# Mutating a minibinder against an Ignavibacterium DUF86 protein

The target is a DUF86 domain-containing protein from Ignavibacterium, and the sequence here may be just one domain of it. The binding site is mostly helical and mixes hydrophobic, polar and charged side chains.

Target sequence: MHDKEVLEKHLNALYLNLKNLEKHKGISESDLRNNIDLLWILERGIYLSLQNIFDTFVHYIVSYLNDEWESYADIAEVLFRNNIIDQEKKQLLIQMAGFRNRLSHDYLGLDNKVLIEIVNNRLDDFYYFAKIISNLIDENDH

Starting minibinder, 81 residues: MKITVKELKEILEEKSKDVEFTPTPKTYLDEEDINNLSSEEFLKENKSEENIKTIYAIIIEALKNIPEDKILDVDISGVLR

In silico complex, binder last:
Amino acid sequence: MHDKEVLEKHLNALYLNLKNLEKHKGISESDLRNNIDLLWILERGIYLSLQNIFDTFVHYIVSYLNDEWESYADIAEVLFRNNIIDQEKKQLLIQMAGFRNRLSHDYLGLDNKVLIEIVNNRLDDFYYFAKIISNLIDENDH
Amino acid sequence: MKITVKELKEILEEKSKDVEFTPTPKTYLDEEDINNLSSEEFLKENKSEENIKTIYAIIIEALKNIPEDKILDVDISGVLR
Repeated sequence: MHDKEVLEKHLNALYLNLKNLEKHKGISESDLRNNIDLLWILERGIYLSLQNIFDTFVHYIVSYLNDEWESYADIAEVLFRNNIIDQEKKQLLIQMAGFRNRLSHDYLGLDNKVLIEIVNNRLDDFYYFAKIISNLIDENDH
Repeated sequence: MKITVKELKEILEEKSKDVEFTPTPKTYLDEEDINNLSSEEFLKENKSEENIKTIYAIIIEALKNIPEDKILDVDISGVLR
């Protein structure tokens, strides 16, 4: 598969996941307490969105930057030193890497308040990085 | 380990001197996020010293929203190495 086609496939999947998460904006803590299926959908949707963002940036770094990386948190430094994101967005992506790491190791899932915060107030952070990926595809038909 | 917010801030400030950091007053990290970011498991994945110092600064910023005398039960084994 051509590297551009791989990036586009990841981007389309990411937008689909985010659109599905947006359907749940306005949820409350009682909504989650009364509906375990909703809790699982949100946890999985958030995890998949994070995984997609990082895996897409890894693909970009390997295919287009020929740069080195060791962990998802290191991806933020690579993007920063290549002038793709600024310091503020580097810090945000590091937080998202930590959060993805927390999700992969948590036997009991997230605190409901964290899920509510992400779905209601933090999806723009995910859309920001989706837009970065979109711009990289358009600008660098490498 | 059990440590006050004040004590943790002091350790992290020493280890992150001169780091480039953009203040983010809307940081929404909870105590479990702090515990994860400070853990040896997460920190050992980072090759960049600048990135590690940035993680410390992120934690310091989050701790500003918590009373300094509050005792946290956090894994700081990665910080203390």

The starting binder lies across a surface that includes the target's Asp74, Gln91, Ile94, Arg102 and Arg122. All structures and binding effects here come from computation, and none is a measurement. Mutations are always in the binder, and each mutant is compared with the parent, the best design up to that point.

## F42H

Q: The binder's Phe42, in helix 3, rests against the target's Ala97, Gly98 and Asn101. How does F42H alter recognition of the target?

A: Predicted recognition worsens sharply, and the mutant cannot be placed reliably on the target. Histidine is smaller and more polar than phenylalanine, so it probably covers this patch poorly.

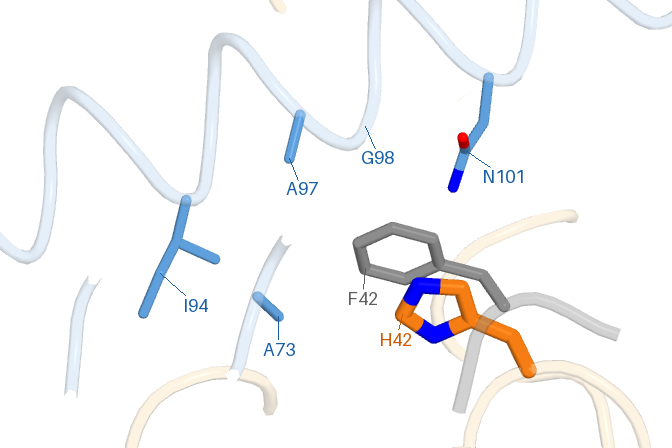
F42H near the target's Ala97, Gly98 and Asn101, with the old side chain gray, the new one orange and target residues blue. In every panel, a dashed line is a polar contact in that particular model; the text counts only contacts that most of the models share.

## Y28I

Q: Tyr28, in a binder loop, lies against the target's Arg122. With Y28I, is binding tightened or loosened?

A: Greatly loosened, by the look of the prediction, with no dependable bound arrangement. Isoleucine keeps the hydrophobic character but lacks tyrosine's reach, flat ring and hydroxyl, any of which could matter.

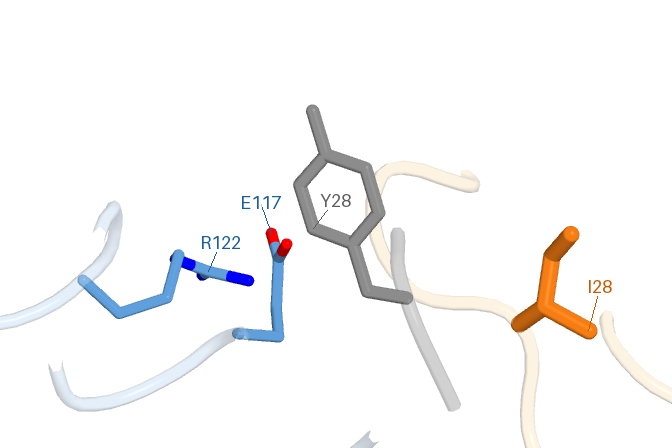
Y28I with the target's Glu117 and Arg122.

## N36F

Q: Asn36, in binder helix 2, hydrogen-bonds to the target's Asn101 and Gly98 backbone, and touches Arg102. What verdict would you give N36F?

A: Unfavourable; predicted binding goes down, and the binder's placement becomes uncertain. A phenyl ring cannot make the amide's hydrogen bonds, which plausibly matter in this parent.

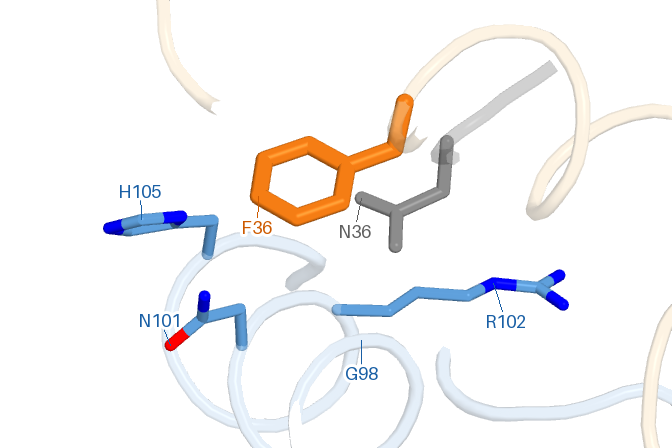
N36F with the target's Gly98, Asn101, Arg102 and His105.

## K26N

Q: The binder's loop residue Lys26 has no lasting contact with the target. Does the K26N mutant bind less well than the parent?

A: No, it is predicted to bind better. Asn26 only grazes the target's Gln95, but its neighbours rearrange. The binder's Tyr28 leaves Arg122 for the target's hydrophobic Met96 and Ile118, while Thr27 takes over against Arg122. The benefit probably comes from this reseating of the loop. K26N is carried forward.

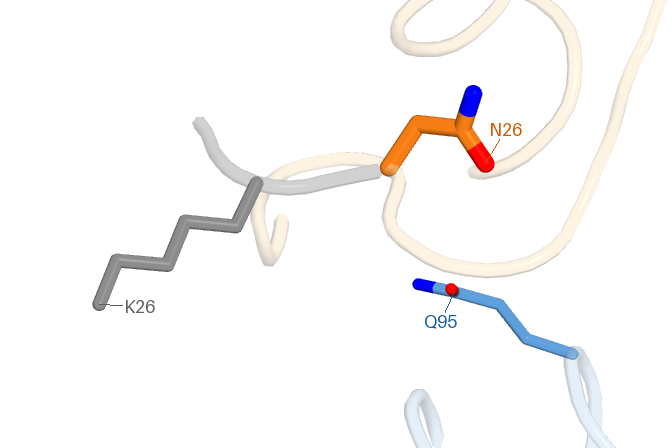
K26N near the target's Gln95, with the old binder laid onto the new pose.

## A62I

Q: Ala62, in binder helix 4, makes no regular contact with the target. Briefly: A62I and binding?

A: The prediction improves greatly, although Ile62 stays clear of the target too. The binder's Thr24 gains a hydrogen bond to the target's Glu88 backbone, and its Thr54 trades contact with Ile94 for a hydrogen bond to Gln87. The binder's Lys47 and Asn51 let go of the target's Glu70 and Ala73, respectively. A larger hydrophobic side chain may adjust the binder's internal packing, but the contacts do not establish the cause. A62I joins K26N in the parent.

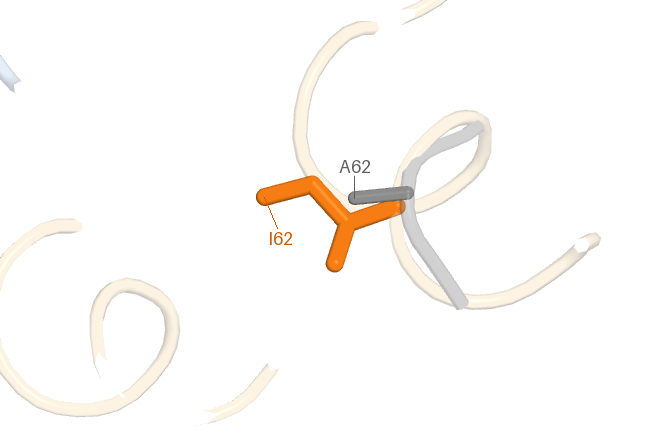
A62I, with no target residue close enough to be drawn.

## N51S

Q: Asn51, in binder helix 4, now sits against the target's Glu77. How would you summarise the binding consequence of N51S?

A: Much reduced binding is predicted. Ser51 just brushes the target's Ala73 and Ile94. Although helix 3 picks up contacts, the binder's Thr24 and Pro25 lose their hydrogen bonds to the target's Glu88 and Gln95. Serine may be too short to hold helix 4 in place, with effects that reach the loop.

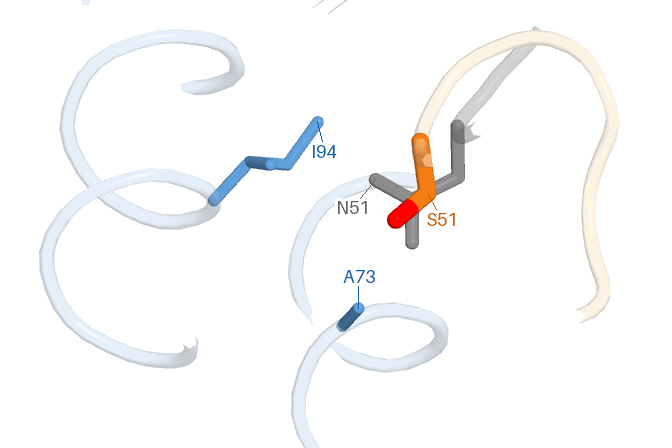
N51S near the target's Ala73 and Ile94, with the old binder laid onto the new pose.

## D30N/E32K/S48V

Q: The binder's loop residue Asp30 forms a salt bridge with the target's Arg102, which Glu32 in helix 2 grazes. Ser48, in another binder loop, hydrogen-bonds to the target's Glu77. How does D30N/E32K/S48V alter recognition?

A: Recognition is predicted to worsen greatly, and no convincing complex emerges. The mutations remove negative charge near an arginine, add positive charge there and delete a hydrogen-bonding hydroxyl. Each could hurt, and their shares cannot be separated.

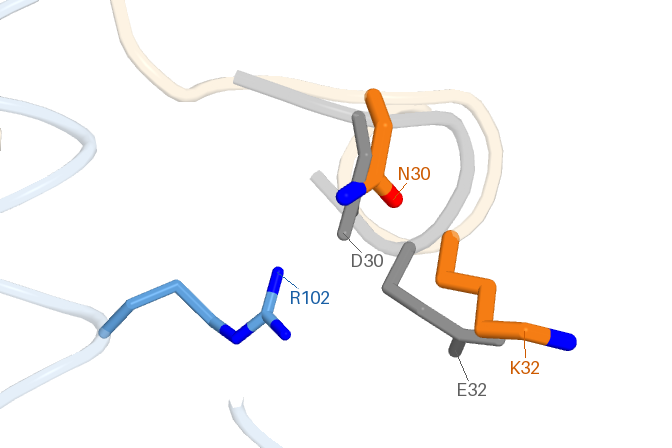
D30N and E32K near the target's Arg102, with the mutant laid onto the parent's pose.

## T27N/L29R/D33W

Q: In the binder's loop, Thr27 touches the target's Arg122 and makes a backbone hydrogen bond to Gln95, while Leu29 covers the target's Gln95, Gly98 and Phe99. The binder's Asp33, in helix 2, pairs with Arg102. Does T27N/L29R/D33W tighten or loosen binding?

A: It loosens modelled binding considerably, and the binder shifts. Trp33 finds the target's Gln95, Phe99, Val114 and Ile118, but Asn27 hardly reaches Arg122 and Arg29 has no settled partner. The new hydrophobic contact apparently cannot make up for the lost salt bridge and disturbed loop.

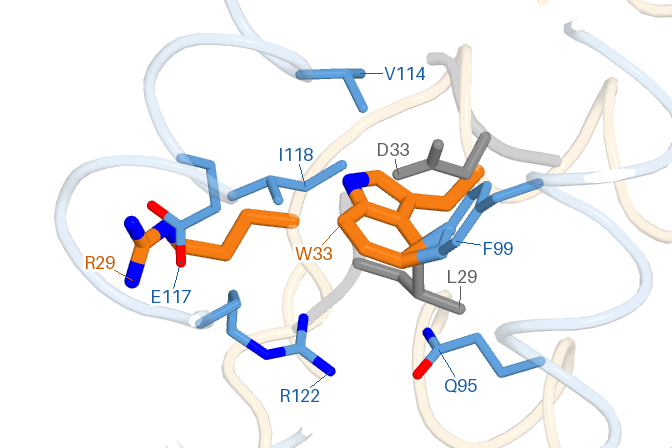
D33W and L29R near the target's Gln95, Phe99, Val114 and Ile118, with the old binder laid onto the new pose.

## E45R/N46F/K47R

Q: Glu45, in binder helix 3, hydrogen-bonds to the target's Ser71. The following loop residues, Asn46 and Lys47, have no consistent target partners. What is your verdict on E45R/N46F/K47R?

A: Strongly unfavourable; computed binding goes down, and the bound position is unresolved. Added positive charge might seem suited to the target's nearby Glu70 and Asp74, but these bulky replacements may not fit together. The contacts cannot tell us which is responsible.

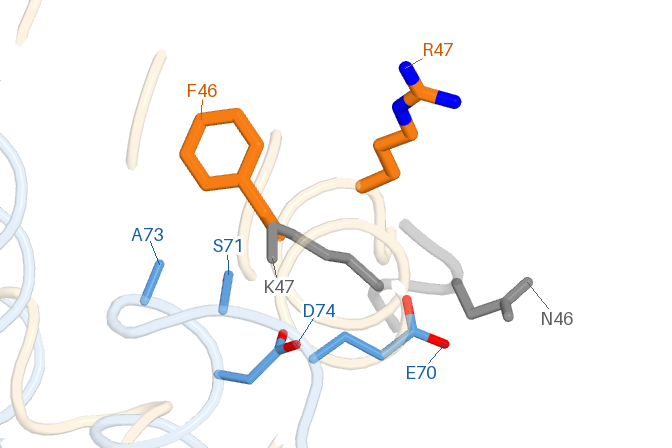
N46F and K47R near the target's Glu70, Ser71, Ala73 and Asp74, with the mutant laid onto the parent's pose.

## E32R

Q: The binder's Glu32 makes only glancing contact with the target's Arg102. Does the E32R mutant bind less well than the parent?

A: Yes, far less well in the prediction. Arg32 hydrogen-bonds to the target's Gly109 backbone and touches Leu110 and Asp111, but brings positive charge close to Arg102. The binder's Thr24 also loses its hold on the target's Glu88 and Gln91. Charge repulsion is a likely cause, consistent with the earlier mutant containing E32K.

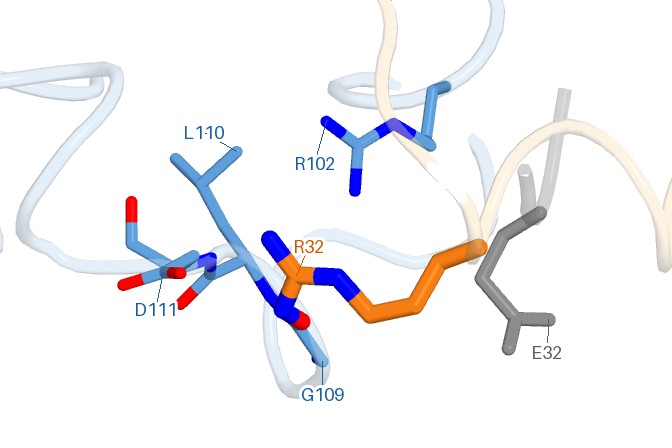
E32R with the target's Arg102, Gly109, Leu110 and Asp111.

## N36F/F42Y/N46R

Q: In this parent, the binder's Asn36 only skims the target's Asn101, its Phe42 rests on Ala73, and its Asn46 has no regular partner. Briefly: N36F/F42Y/N46R and binding?

A: Predicted binding improves. Arg46 forms salt bridges with the target's Asp74 and Glu77, Tyr42 stays on Ala73, and Phe36 makes no lasting target contact. The binder's Tyr28 also gains a backbone hydrogen bond to Arg102, though its Glu45 comes near the target's like-charged Glu70.

Arginine meeting an acidic patch is an attractive explanation, but no mutant isolates it. N36F may be tolerated now because the hydrogen bonds Asn36 once made were already gone. All three mutations are carried forward.

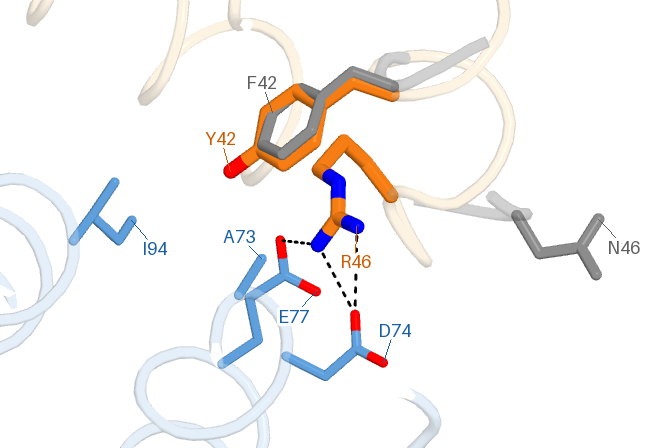
N46R and F42Y near the target's Ala73, Asp74, Glu77 and Ile94, with the old binder laid onto the new pose.

## E32Q/D33S/R46L

Q: The binder's Glu32 now lies near the target's like-charged Asp106. Its Asp33 pairs with Arg102, and its Arg46 with Asp74 and Glu77. What is the binding consequence of E32Q/D33S/R46L?

A: Greatly reduced binding is expected. Gln32 and Ser33 both hydrogen-bond to the target's Arg102, while Leu46 merely brushes Ser71, Ala73 and Asp74. The binder's Thr24 and Pro25 lose hydrogen bonds too. Giving up salt bridges in two regions probably outweighs any relief of repulsion near Asp106.

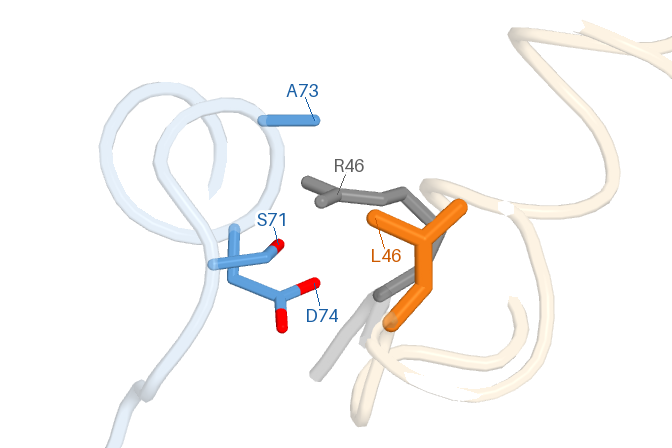
R46L near the target's Ser71, Ala73 and Asp74, with the old binder laid onto the new pose.

## D30R/N51H/I55L

Q: The binder's Asp30 pairs with the target's Arg102. In binder helix 4, Asn51 touches the target's Glu77 and hydrogen-bonds to Lys90, while Ile55 lies against Ile94. How does D30R/N51H/I55L alter recognition?

A: Modelled recognition worsens substantially. Arg30 meets the target's Val114, His51 hydrogen-bonds to Asp74 and the Ala73 backbone, and Leu55 stays on Ile94. The binder's Thr24 comes away from Glu88 and Gln91. Losing the salt bridge at position 30 is a plausible cause, but the helix 4 mutations could contribute.

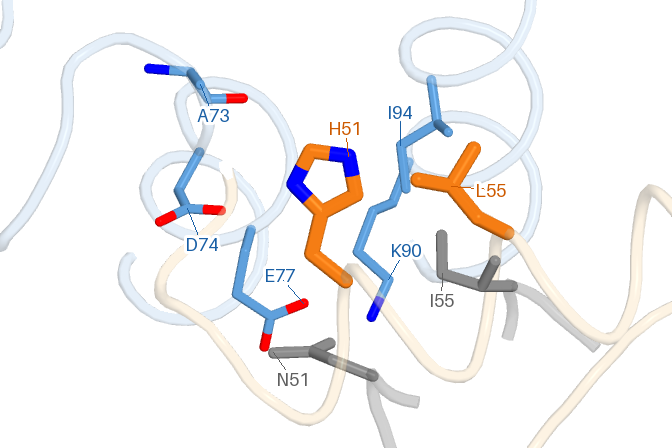
N51H and I55L with the target's Ala73, Asp74, Glu77, Lys90 and Ile94.

## Y28F

Q: The binder's Tyr28 now nestles among the target's Leu92, Gln95, Met96, Phe99, Ile118, Asp125 and Phe126. Its side chain hydrogen-bonds to Asp125, and its backbone to Gln95 and Arg102. With Y28F, is binding tightened or loosened?

A: Much loosened, according to the model. Phe28 keeps the hydrophobic contacts but loses Asp125 and the backbone bond to Arg102. Only a hydroxyl has been removed, so its bond to Asp125 is probably important, perhaps fixing the ring's position in the pocket.

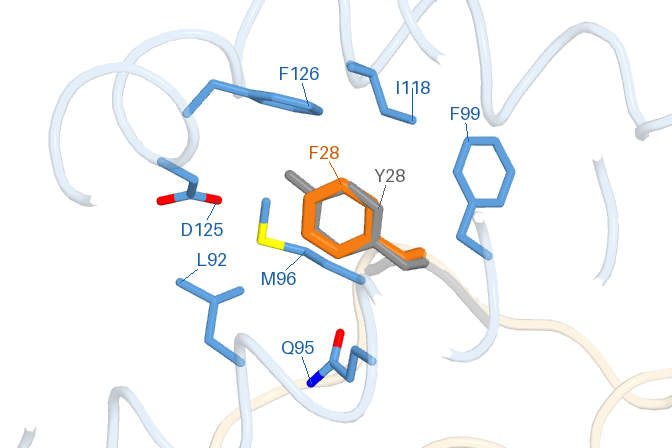
Y28F among the target's Leu92, Gln95, Met96, Phe99, Ile118, Asp125 and Phe126.

## Y28P

Q: The parent's Tyr28 fills that pocket and hydrogen-bonds through both side chain and backbone. What verdict would you give Y28P?

A: Very unfavourable; predicted binding falls, and the binder has no well-defined place on the target. Proline removes the aromatic ring, the hydroxyl and the backbone NH, and restricts the loop's shape. Together with Y28I and Y28F, this suggests that hydrophobicity alone is not enough here.

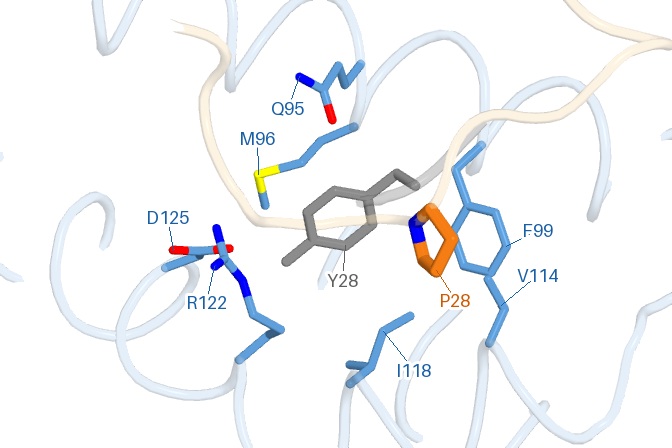
Y28P near the target's Met96, Phe99, Ile118 and Asp125, with the mutant laid onto the parent's pose.

## T24E

Q: The binder's loop residue Thr24 hydrogen-bonds to the target's Glu88 backbone. It also lies against Gln91, bonding to it through its own backbone. Does the T24E mutant bind less well than the parent?

A: Yes, it is predicted to bind far less well. Glu24 keeps the Gln91 contacts, but the hydrogen bond to Glu88 gives way to a close approach of negative charges. Farther off, the binder's Arg46 loses its salt bridge with the target's Glu77. A short, neutral hydrogen-bond donor seems to suit this spot better than a carboxylate.

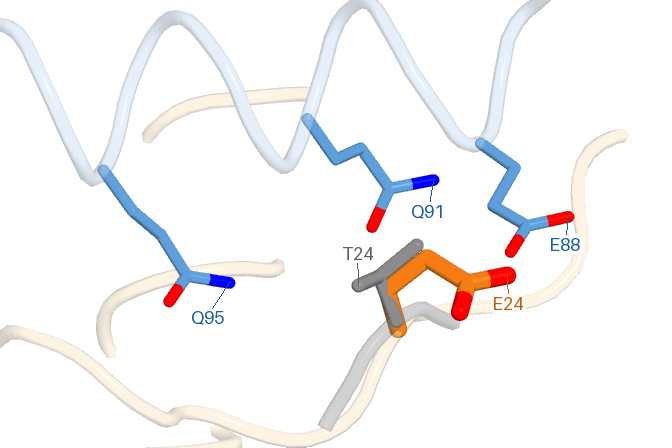
T24E with the target's Glu88, Gln91 and Gln95.

## T27Q/Y42I/I58L

Q: The binder's Thr27 touches the target's Arg122 and makes a backbone hydrogen bond to Gln95. Its Tyr42 rests on Ala73, and its Ile58, in helix 4, on Ile94. Briefly: T27Q/Y42I/I58L and binding?

A: Predicted binding is severely impaired, with no trustworthy model of the complex. The mutations lengthen a loop side chain, remove an aromatic ring and move a branch point. Any of these could spoil the fit, and there are no reliable contacts to distinguish them.

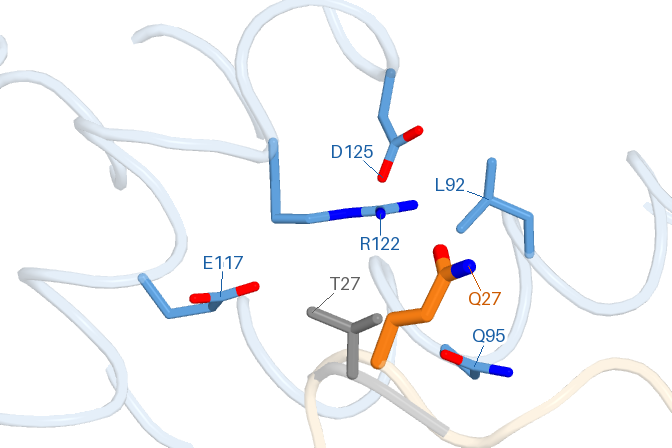
T27Q near the target's Leu92, Gln95, Glu117, Arg122 and Asp125.

## What the target wants from a binder

The best design overall is K26N/N36F/F42Y/N46R/A62I. It is predicted to bind far better than the starting design, and its interface is modelled with confidence.

Final sequence: MKITVKELKEILEEKSKDVEFTPTPNTYLDEEDINFLSSEEYLKERKSEENIKTIYAIIIEILKNIPEDKILDVDISGVLR

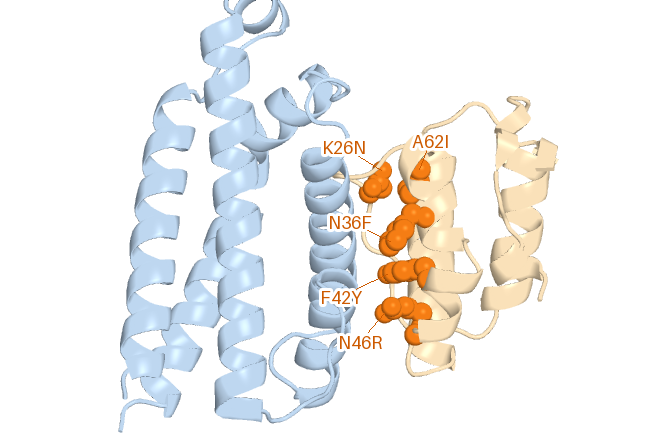
The final complex, with the target pale blue, the binder pale orange and the side chains that differ from the start as orange spheres.

The predictions favour an interface built around the binder's loop. Position 28 calls for tyrosine, with its ring in the target's Leu92, Met96, Phe99, Ile118 and Phe126 pocket and its hydroxyl on Asp125. Position 24 suits threonine, bonded to the Glu88 backbone. The loop's own backbone bonds to the target's Gln91 and Gln95.

Around this anchor, the preferred design matches charges. Aspartates at binder positions 30 and 33 face the target's Arg102, and arginine at 46 faces Asp74 and Glu77, although these preferences rest on combined mutations. Asparagine at 51 meets Glu77 and Lys90, isoleucines at 55 and 58 cover Ile94, and phenylalanine or tyrosine serves at 42. Asparagine at 26 and isoleucine at 62 help with little or no direct contact.

The predictions argue against replacing the binder's Tyr28, shortening Asn51 to serine, or putting histidine at 42. Above all, they discourage like charges at close range: an acid at binder position 24 beside the target's Glu88, or a base at 32 beside its Arg102.